# Side-chain swaps in a minibinder designed against a chitinase

This site on the chitinase asks a binder to cover small nonpolar patches that lie among acidic side chains and exposed backbone. Burying the former is generally favorable, while burying the latter is costly unless the binder supplies hydrogen bonds or complementary charge. All structures and binding outcomes here are computed predictions, not measurements.

Target sequence: MIVLFASSNGDASITAAQLKAIMPRCKHPEYLKNINAAMKEGSINTCARKAAFLAQIAHESGELVYMEELASGQAYEGRKDLGNTEKGDGRRFKGRGPIQLTGRANYRAAGKALGLDLVNHPEKVKTPEVGFRTSVWFWTTRKLNTLADKNTLASFRMITKRINGGTMGQADREKYWGRAKKTLGC

Starting binder, 70 residues: MKKFKKFKVYVSDELVKKILKSEALKDKNVKRLSDDIVEIEAKDVKELEEKLINDLGFGNSPYRIFGEEA

This is the structural model for those sequences.
């Protein structure tokens, strides 16, 4: 007998109760539709993929409480690795949305991929309609579903490295990851 | 009434340690919430960010500030 796994395609959703369990500080139940639509768009449709994605955005946005960072963005000014080469770019392209999209280069590329002018209207990224889509764009272009599929600590740590270039916040992200896996049943 | 607001500062573990040892933040009721997150009381985000940049040298270091703003 050959055991065939059920298709990983088809359940890119979580329930309101699952969102609350993973992100108890989120005060935006209306985001659920945006979360689920964006996960479907990015094929974040297995338990392992959803758990890793939700953990990372929970860390990045303070459980979706903050869709725009409070800091001025001065720390990003002049950063060539972010494409912030014009005066004021650090402020203009500071972290927004669930994944905290940062940098002129990312805003431009996300805008091009989604058919939006995010270079001239970067504030749109803090909205749920745009911000979940840019977060999934970031996720898919860095091929993070492939890493999430391995469902190992080493692979989850590699996801963090692709998001921020290092290990910042790793313990917090791993706490959310364990919570999400337990909540979703994986 | 409240004189200060609580902010969560997300930084590397190394920079959390620098914050905890800082004389510039000693009067700000700093509380470590995890390896990478500290809670700091400040009047507003501008005051907090100025101290992080000017007193601790975080101008070129990645940090993020969350928390309630009045």

In the starting model, the binder's fourth strand lies along a target loop, with binder I65 making a backbone hydrogen bond to target L70. On either side of I65, R64 forms a salt bridge with target E60, and F66 rests against target Y66 and nearby residues. From the binder's second helix, E49 hydrogen-bonds to target S72, while Y10 on the first strand meets target H59. Below, residues belong to the binder unless assigned to the target. Each variant is made from and compared with the reference, the best design so far.

(1) L25F/G59S is predicted to bind better than the starting design. Both swaps fall in loops. Position 25 has no stable target contact with either side chain, and S59 only grazes target Q74 and A75, where glycine grazed the latter. Some fourth-strand packing on target E69 and A71 is lost, so the contacts do not explain the gain. Both swaps are carried forward in the new reference.

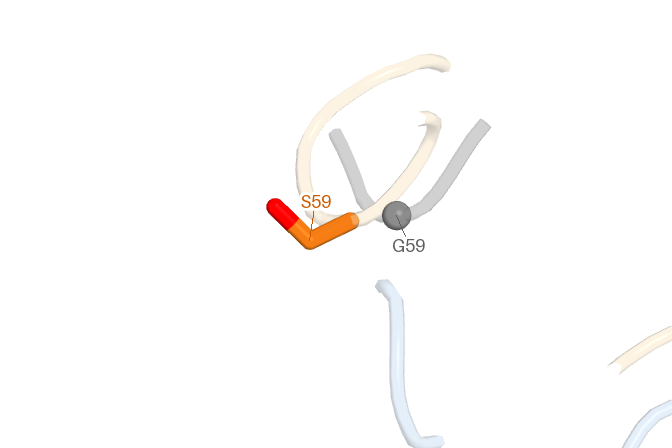
G59S is shown with no target residue near enough to draw; close-ups color the old side chain gray, the new one orange and target residues blue. The close-ups each come from a single predicted structure, whose polar contacts are dashed; the text counts only contacts that most of the models share.

(2) Y63H/F66Q is a poorer predicted binder and is set aside. In the reference, loop residue Y63 lies against target A75, and F66 against target G62 and Y66. The variant cannot be placed reliably on the target, so its contacts are unknown. Both swaps make an aromatic side chain smaller and more polar, which plausibly weakens packing, but their effects cannot be separated.

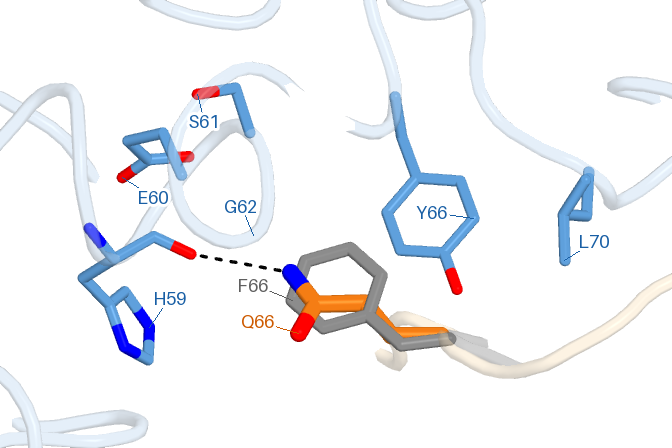
F66Q is shown with target H59, E60, G62, Y66 and L70.

(3) The swaps F4Y/Y10N/D36Q are together expected to hurt, and the reference stands. Loop residue F4 has no persistent contact there, but Y10 covers target H59, M168 and G169, and loop residue D36 hydrogen-bonds to the backbone of target G169. The variant's position is uncertain. Asparagine may be too small to replace the tyrosine ring, although either accompanying swap could contribute.

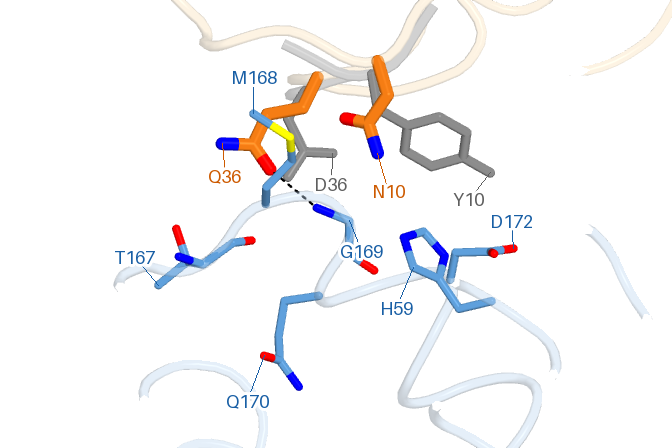
D36Q and Y10N are shown with target H59, M168, G169 and D172.

(4) Y10P/D36E/R64Y is predicted to bind far worse and is dropped. Besides altering the contact residues Y10 and D36, it removes the arginine that pairs with target E60, bonds to that residue's backbone and leans on target Q100. No dependable pose emerges. Tyrosine cannot supply the positive charge, and proline lacks the backbone NH used in strand pairing, so both interface and fold may suffer.

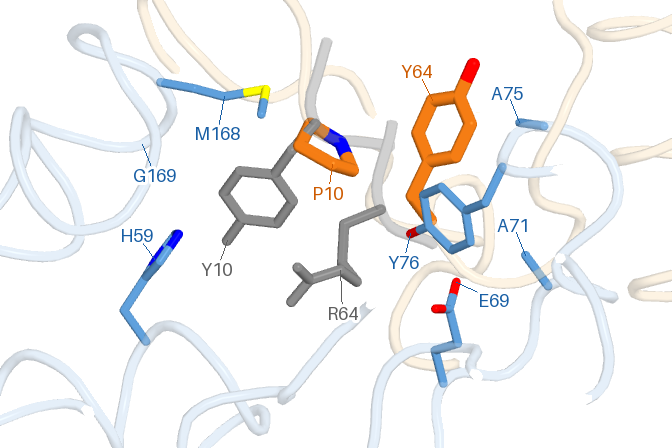
R64Y and Y10P are overlaid on the reference pose near target H59, E69, Y76 and M168.

(5) The single swap E49R gives a far poorer predicted binder and is not kept. The reference glutamate sits against target A71 and S72 and hydrogen-bonds to that serine's side chain and backbone. With arginine, the binder has no well-defined placement. A likely reading is that this spot suits a carboxylate accepting hydrogen bonds, a role that a longer, positively charged donor cannot fill.

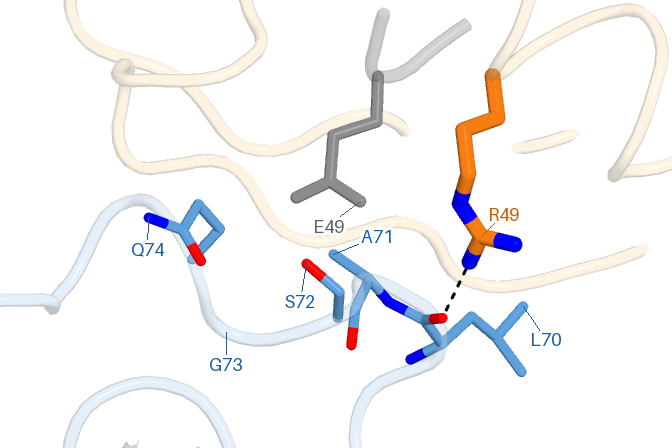
E49R is shown beside the target stretch from L70 to Q74.

(6) I37Q is expected to help, and it joins the reference. Isoleucine on the third strand makes no lasting target contact, whereas glutamine hydrogen-bonds to target D172. Elsewhere, Y10 gains a bond to the backbone of target H59, R64 and I65 regain their packing on target E69 and A71 respectively, and G67 loses its backbone bond to target Y66. The benefit probably comes in part from bringing an amide donor within reach of a carboxylate.

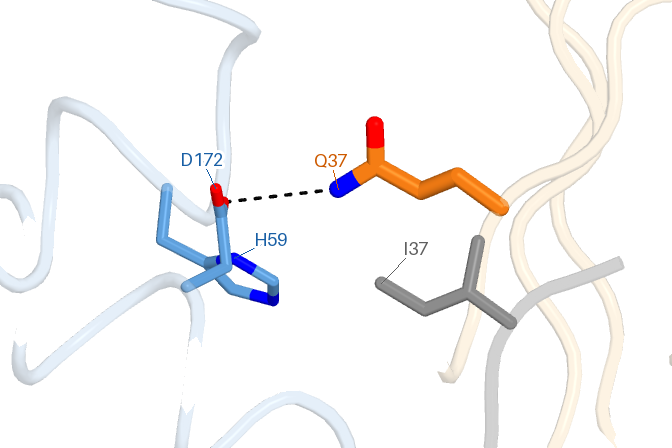
I37Q is shown with target H59 and D172.

(7) With K8E/E49Q/I53A, the design is predicted to bind worse, so none of these swaps is retained. On the first strand, E8 replaces a like-charge approach to target R25 with a salt bridge and adds a hydrogen bond to target Y66. In the second helix, however, Q49 keeps only its packing on target A71, and A53 no longer reaches target Q74. The contacts of Q37 with target D172 and Y63 with target A75 also disappear. These losses, including the bonds to target S72, appear to outweigh the improved charge pairing.

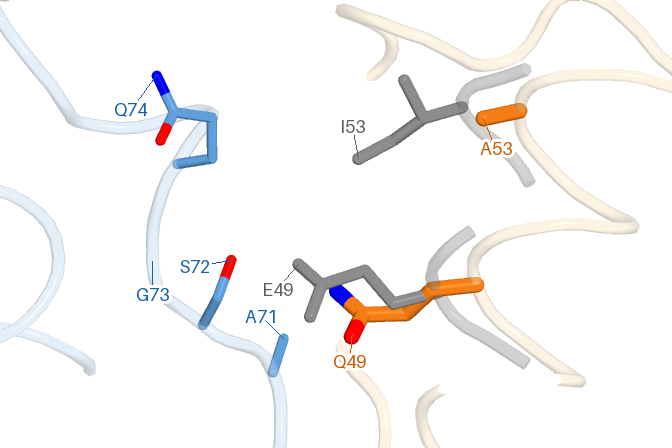
E49Q and I53A are shown with target A71, S72, G73 and Q74.

(8) D36G/V45Y/I65D is expected to hurt greatly and is discarded. In the reference, D36 bonds to target H59 and touches target M168 and G169, V45 on the second helix packs against target L70, and I65 covers target A71. The variant yields no trustworthy complex. Aspartate at 65 would put charge against a nonpolar patch near target E68 and E69, tyrosine may crowd position 45, and glycine may loosen its loop. No single cause is isolated.

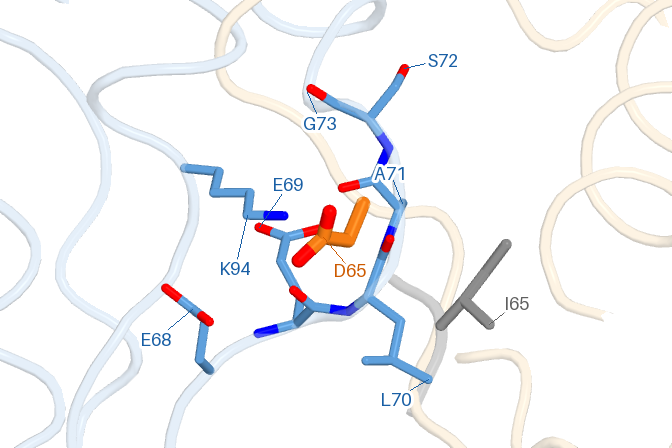
I65D is overlaid on the reference pose near target E68, E69, L70 and A71.

(9) S59G, a return to the starting residue, is predicted to bind far worse, so serine stays. Either residue only brushes the target near A75. The main differences lie elsewhere: Y10 and Q37 lose their bonds to target H59 and D172, and R64 leaves target E69, while G67 recovers its bond to target Y66. Local contacts do not account for so large an effect. In this sequence background, glycine may make the loop flexible enough to shift the binder's seating.

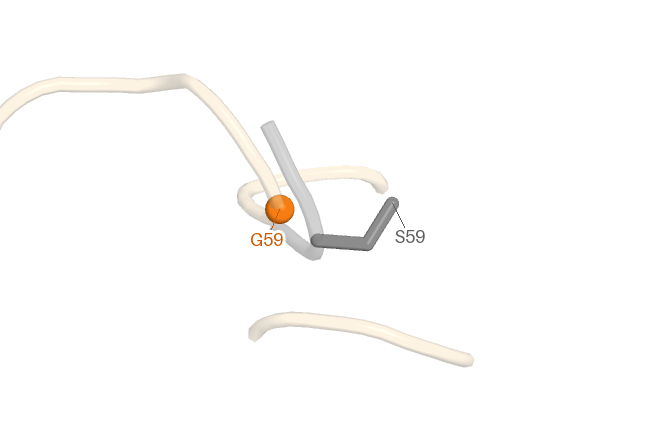
S59G is shown with no target residue close enough to draw.

(10) E49L/I65L/F66Y is a much poorer predicted binder, and the reference is unchanged. Leucine at 49 cannot make glutamate's hydrogen bonds to target S72. The other swaps alter the side-chain branching next to target A71 and add a hydroxyl to a ring that sits among target Y66, E68, E69 and Q100. With no reliable pose, any of these remains a possible cause.

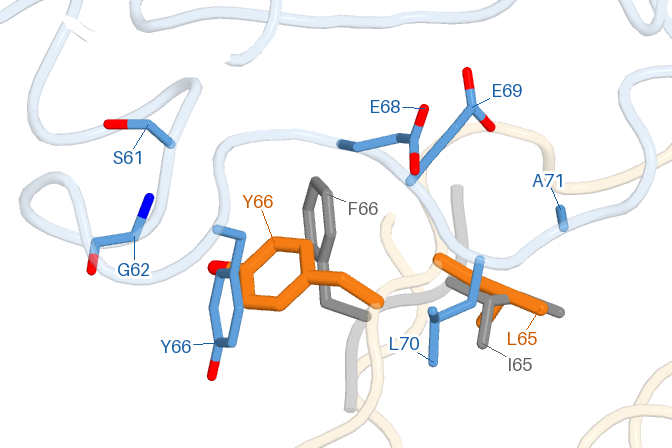
F66Y and I65L are overlaid on the reference pose near target Y66, E68, E69, L70 and A71.

(11) K8V makes a better predicted binder and is carried forward. Valine keeps lysine's packing against target Y66 without holding a positive charge near target R25. S34 now meets target D172, and D35 touches target G169 and bonds to the backbone of target Q170, although R64 loses its bond to the backbone of target E60. Relief of repulsion is a reasonable explanation, perhaps aided by valine's preference for strands. Variant 7 also removes this lysine, but its other swaps may mask any benefit.

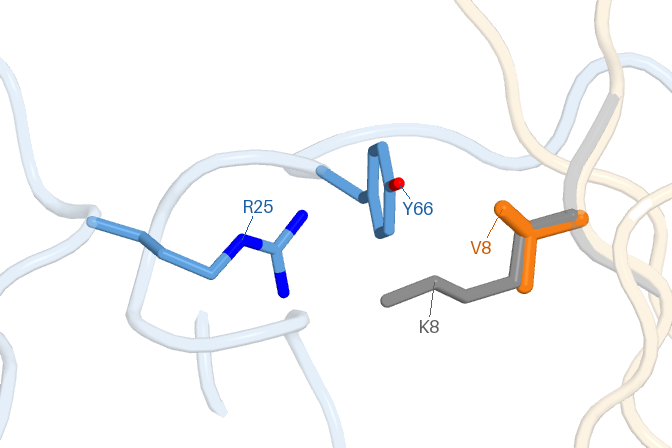
K8V is shown with target R25 and Y66.

(12) Y10S/Y63S/I65W is predicted to bind much worse and is not adopted. The serines remove the rings that rest on target H59 and A75, while tryptophan adds considerable bulk where the binder's backbone pairs with target L70. The variant's placement is too uncertain to assign contacts. Lost packing and crowding are both plausible.

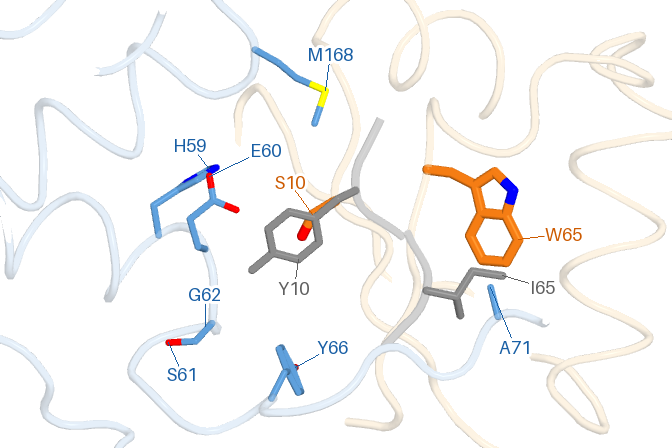
Y10S and I65W are overlaid on the reference pose near target H59, G62, Y66 and A71.

(13) The combination V8I/Y10P/F66R is expected to hurt severely, leaving the reference in place. V8I is a chemically mild change beside target Y66, but proline again interrupts the first strand and removes the ring at target H59. Arginine at 66 might seem suited to target E68 and E69, yet it gives up phenylalanine's nonpolar ring. No credible pose is available to distinguish these effects.

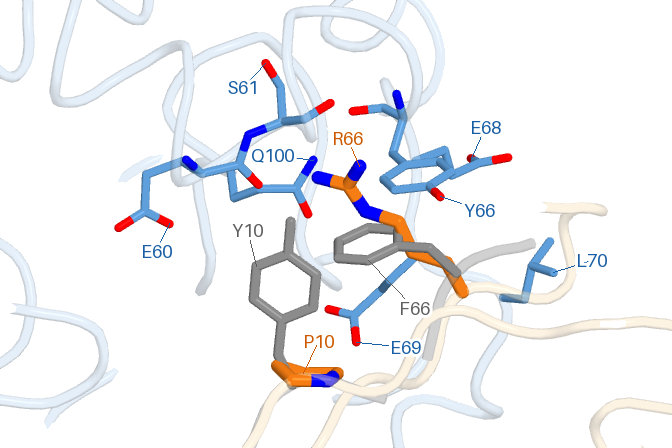
F66R and Y10P are overlaid on the reference pose near target Y66, E68, E69 and Q100.

(14) Y10F/V45A/R64E is predicted to bind worse and is set aside. F10 packs against target H59 and Y66 but, lacking the hydroxyl, loses the bond to the histidine's backbone. A45 still touches target L70. E64 exchanges the salt bridge for a negative charge close to target E60 and E69. That reversal is the most evident liability, though it is not tested alone.

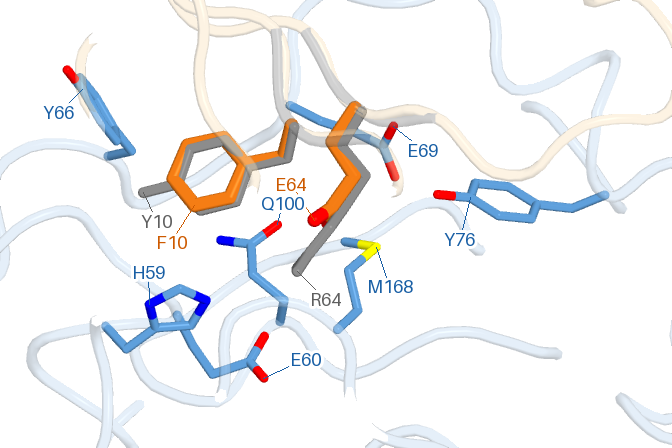
R64E and Y10F are shown with target H59, E60, Y66, E69 and Q100.

(15) D36T/I65F gives a poorer predicted binder and is not retained. T36 removes a like charge near target D172 and trades the bond to target H59 for one to the backbone of target G169. F65 preserves the backbone pairing and adds packing on target L70, and R64 regains its bond to the backbone of target E60. However, V8, S34 and D35 lose their packing on target Y66, D172 and G169 respectively. The local gains may come at the expense of the wider fit.

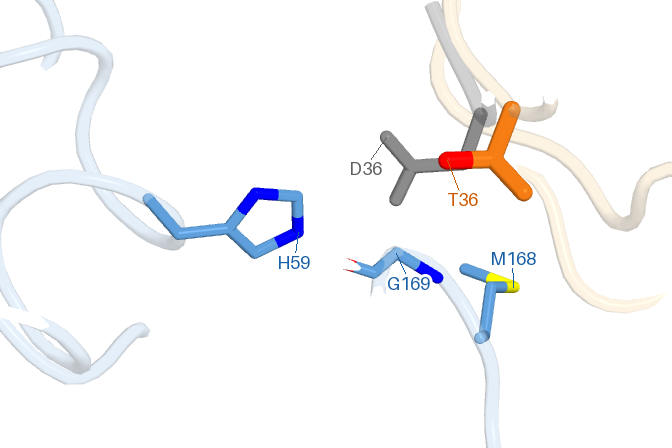
D36T is shown with target H59, M168 and G169.

(16) V30P/S59G/S61L is predicted to bind better and becomes the reference. None of these loop positions holds a stable target contact beforehand. Afterward, P30 still has none, G59 and L61 merely skim target A75, and Y10 adds packing on target Y66. The contacts explain little. Because S59G alone is expected to hurt greatly in variant 9, its effect appears to depend on context or to be outweighed here, perhaps through changes in loop shape.

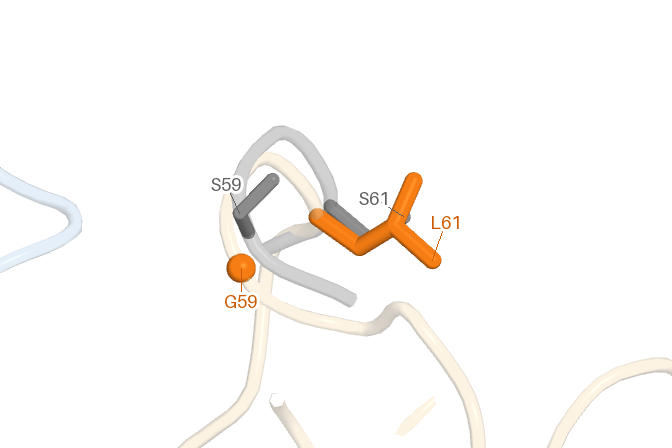
S59G and S61L are shown with no target residue close enough to draw.

Variant 16 is the best design overall. It is predicted to bind far better than the start, and its interface is modelled with confidence. It carries K8V/L25F/V30P/I37Q/S61L, with position 59 back at glycine.

Final binder: MKKFKKFVVYVSDELVKKILKSEAFKDKNPKRLSDDQVEIEAKDVKELEEKLINDLGFGNLPYRIFGEEA

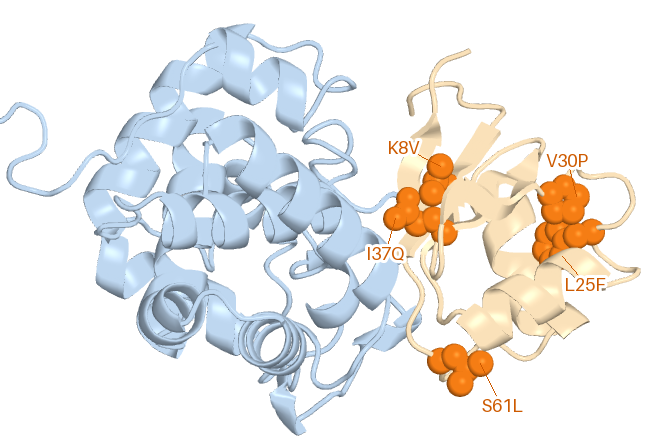
The final complex is shown with the target pale blue, the binder pale orange and side chains that differ from the start as orange spheres.

For this target, the predictions favor keeping the central strand intact: a positive R64 facing target E60, a nonpolar I65 of moderate size whose backbone pairs with target L70, and an aromatic F66 among target Y66, E68, E69 and Q100. Around it, they favor glutamate at 49 to bond with target S72, tyrosines at 10 and 63 against target H59 and A75, and nonpolar side chains at 45 and 53. Of these positions, only 49 is tested by a single swap, so the others rest on contacts and combined swaps.

At the edges, the predictions favor an uncharged valine at 8 near target R25 and a hydrogen-bond donor such as glutamine at 37 for target D172, with D36 retained beside target H59. They disfavor like charges across the interface and arginine at 49. Variants that put proline in the first strand, strip away the contacting rings, or add charge or bulk at 65 are also poorer predicted binders. Loop positions with little target contact can still shift predicted binding considerably, and each is best judged in the sequence that surrounds it.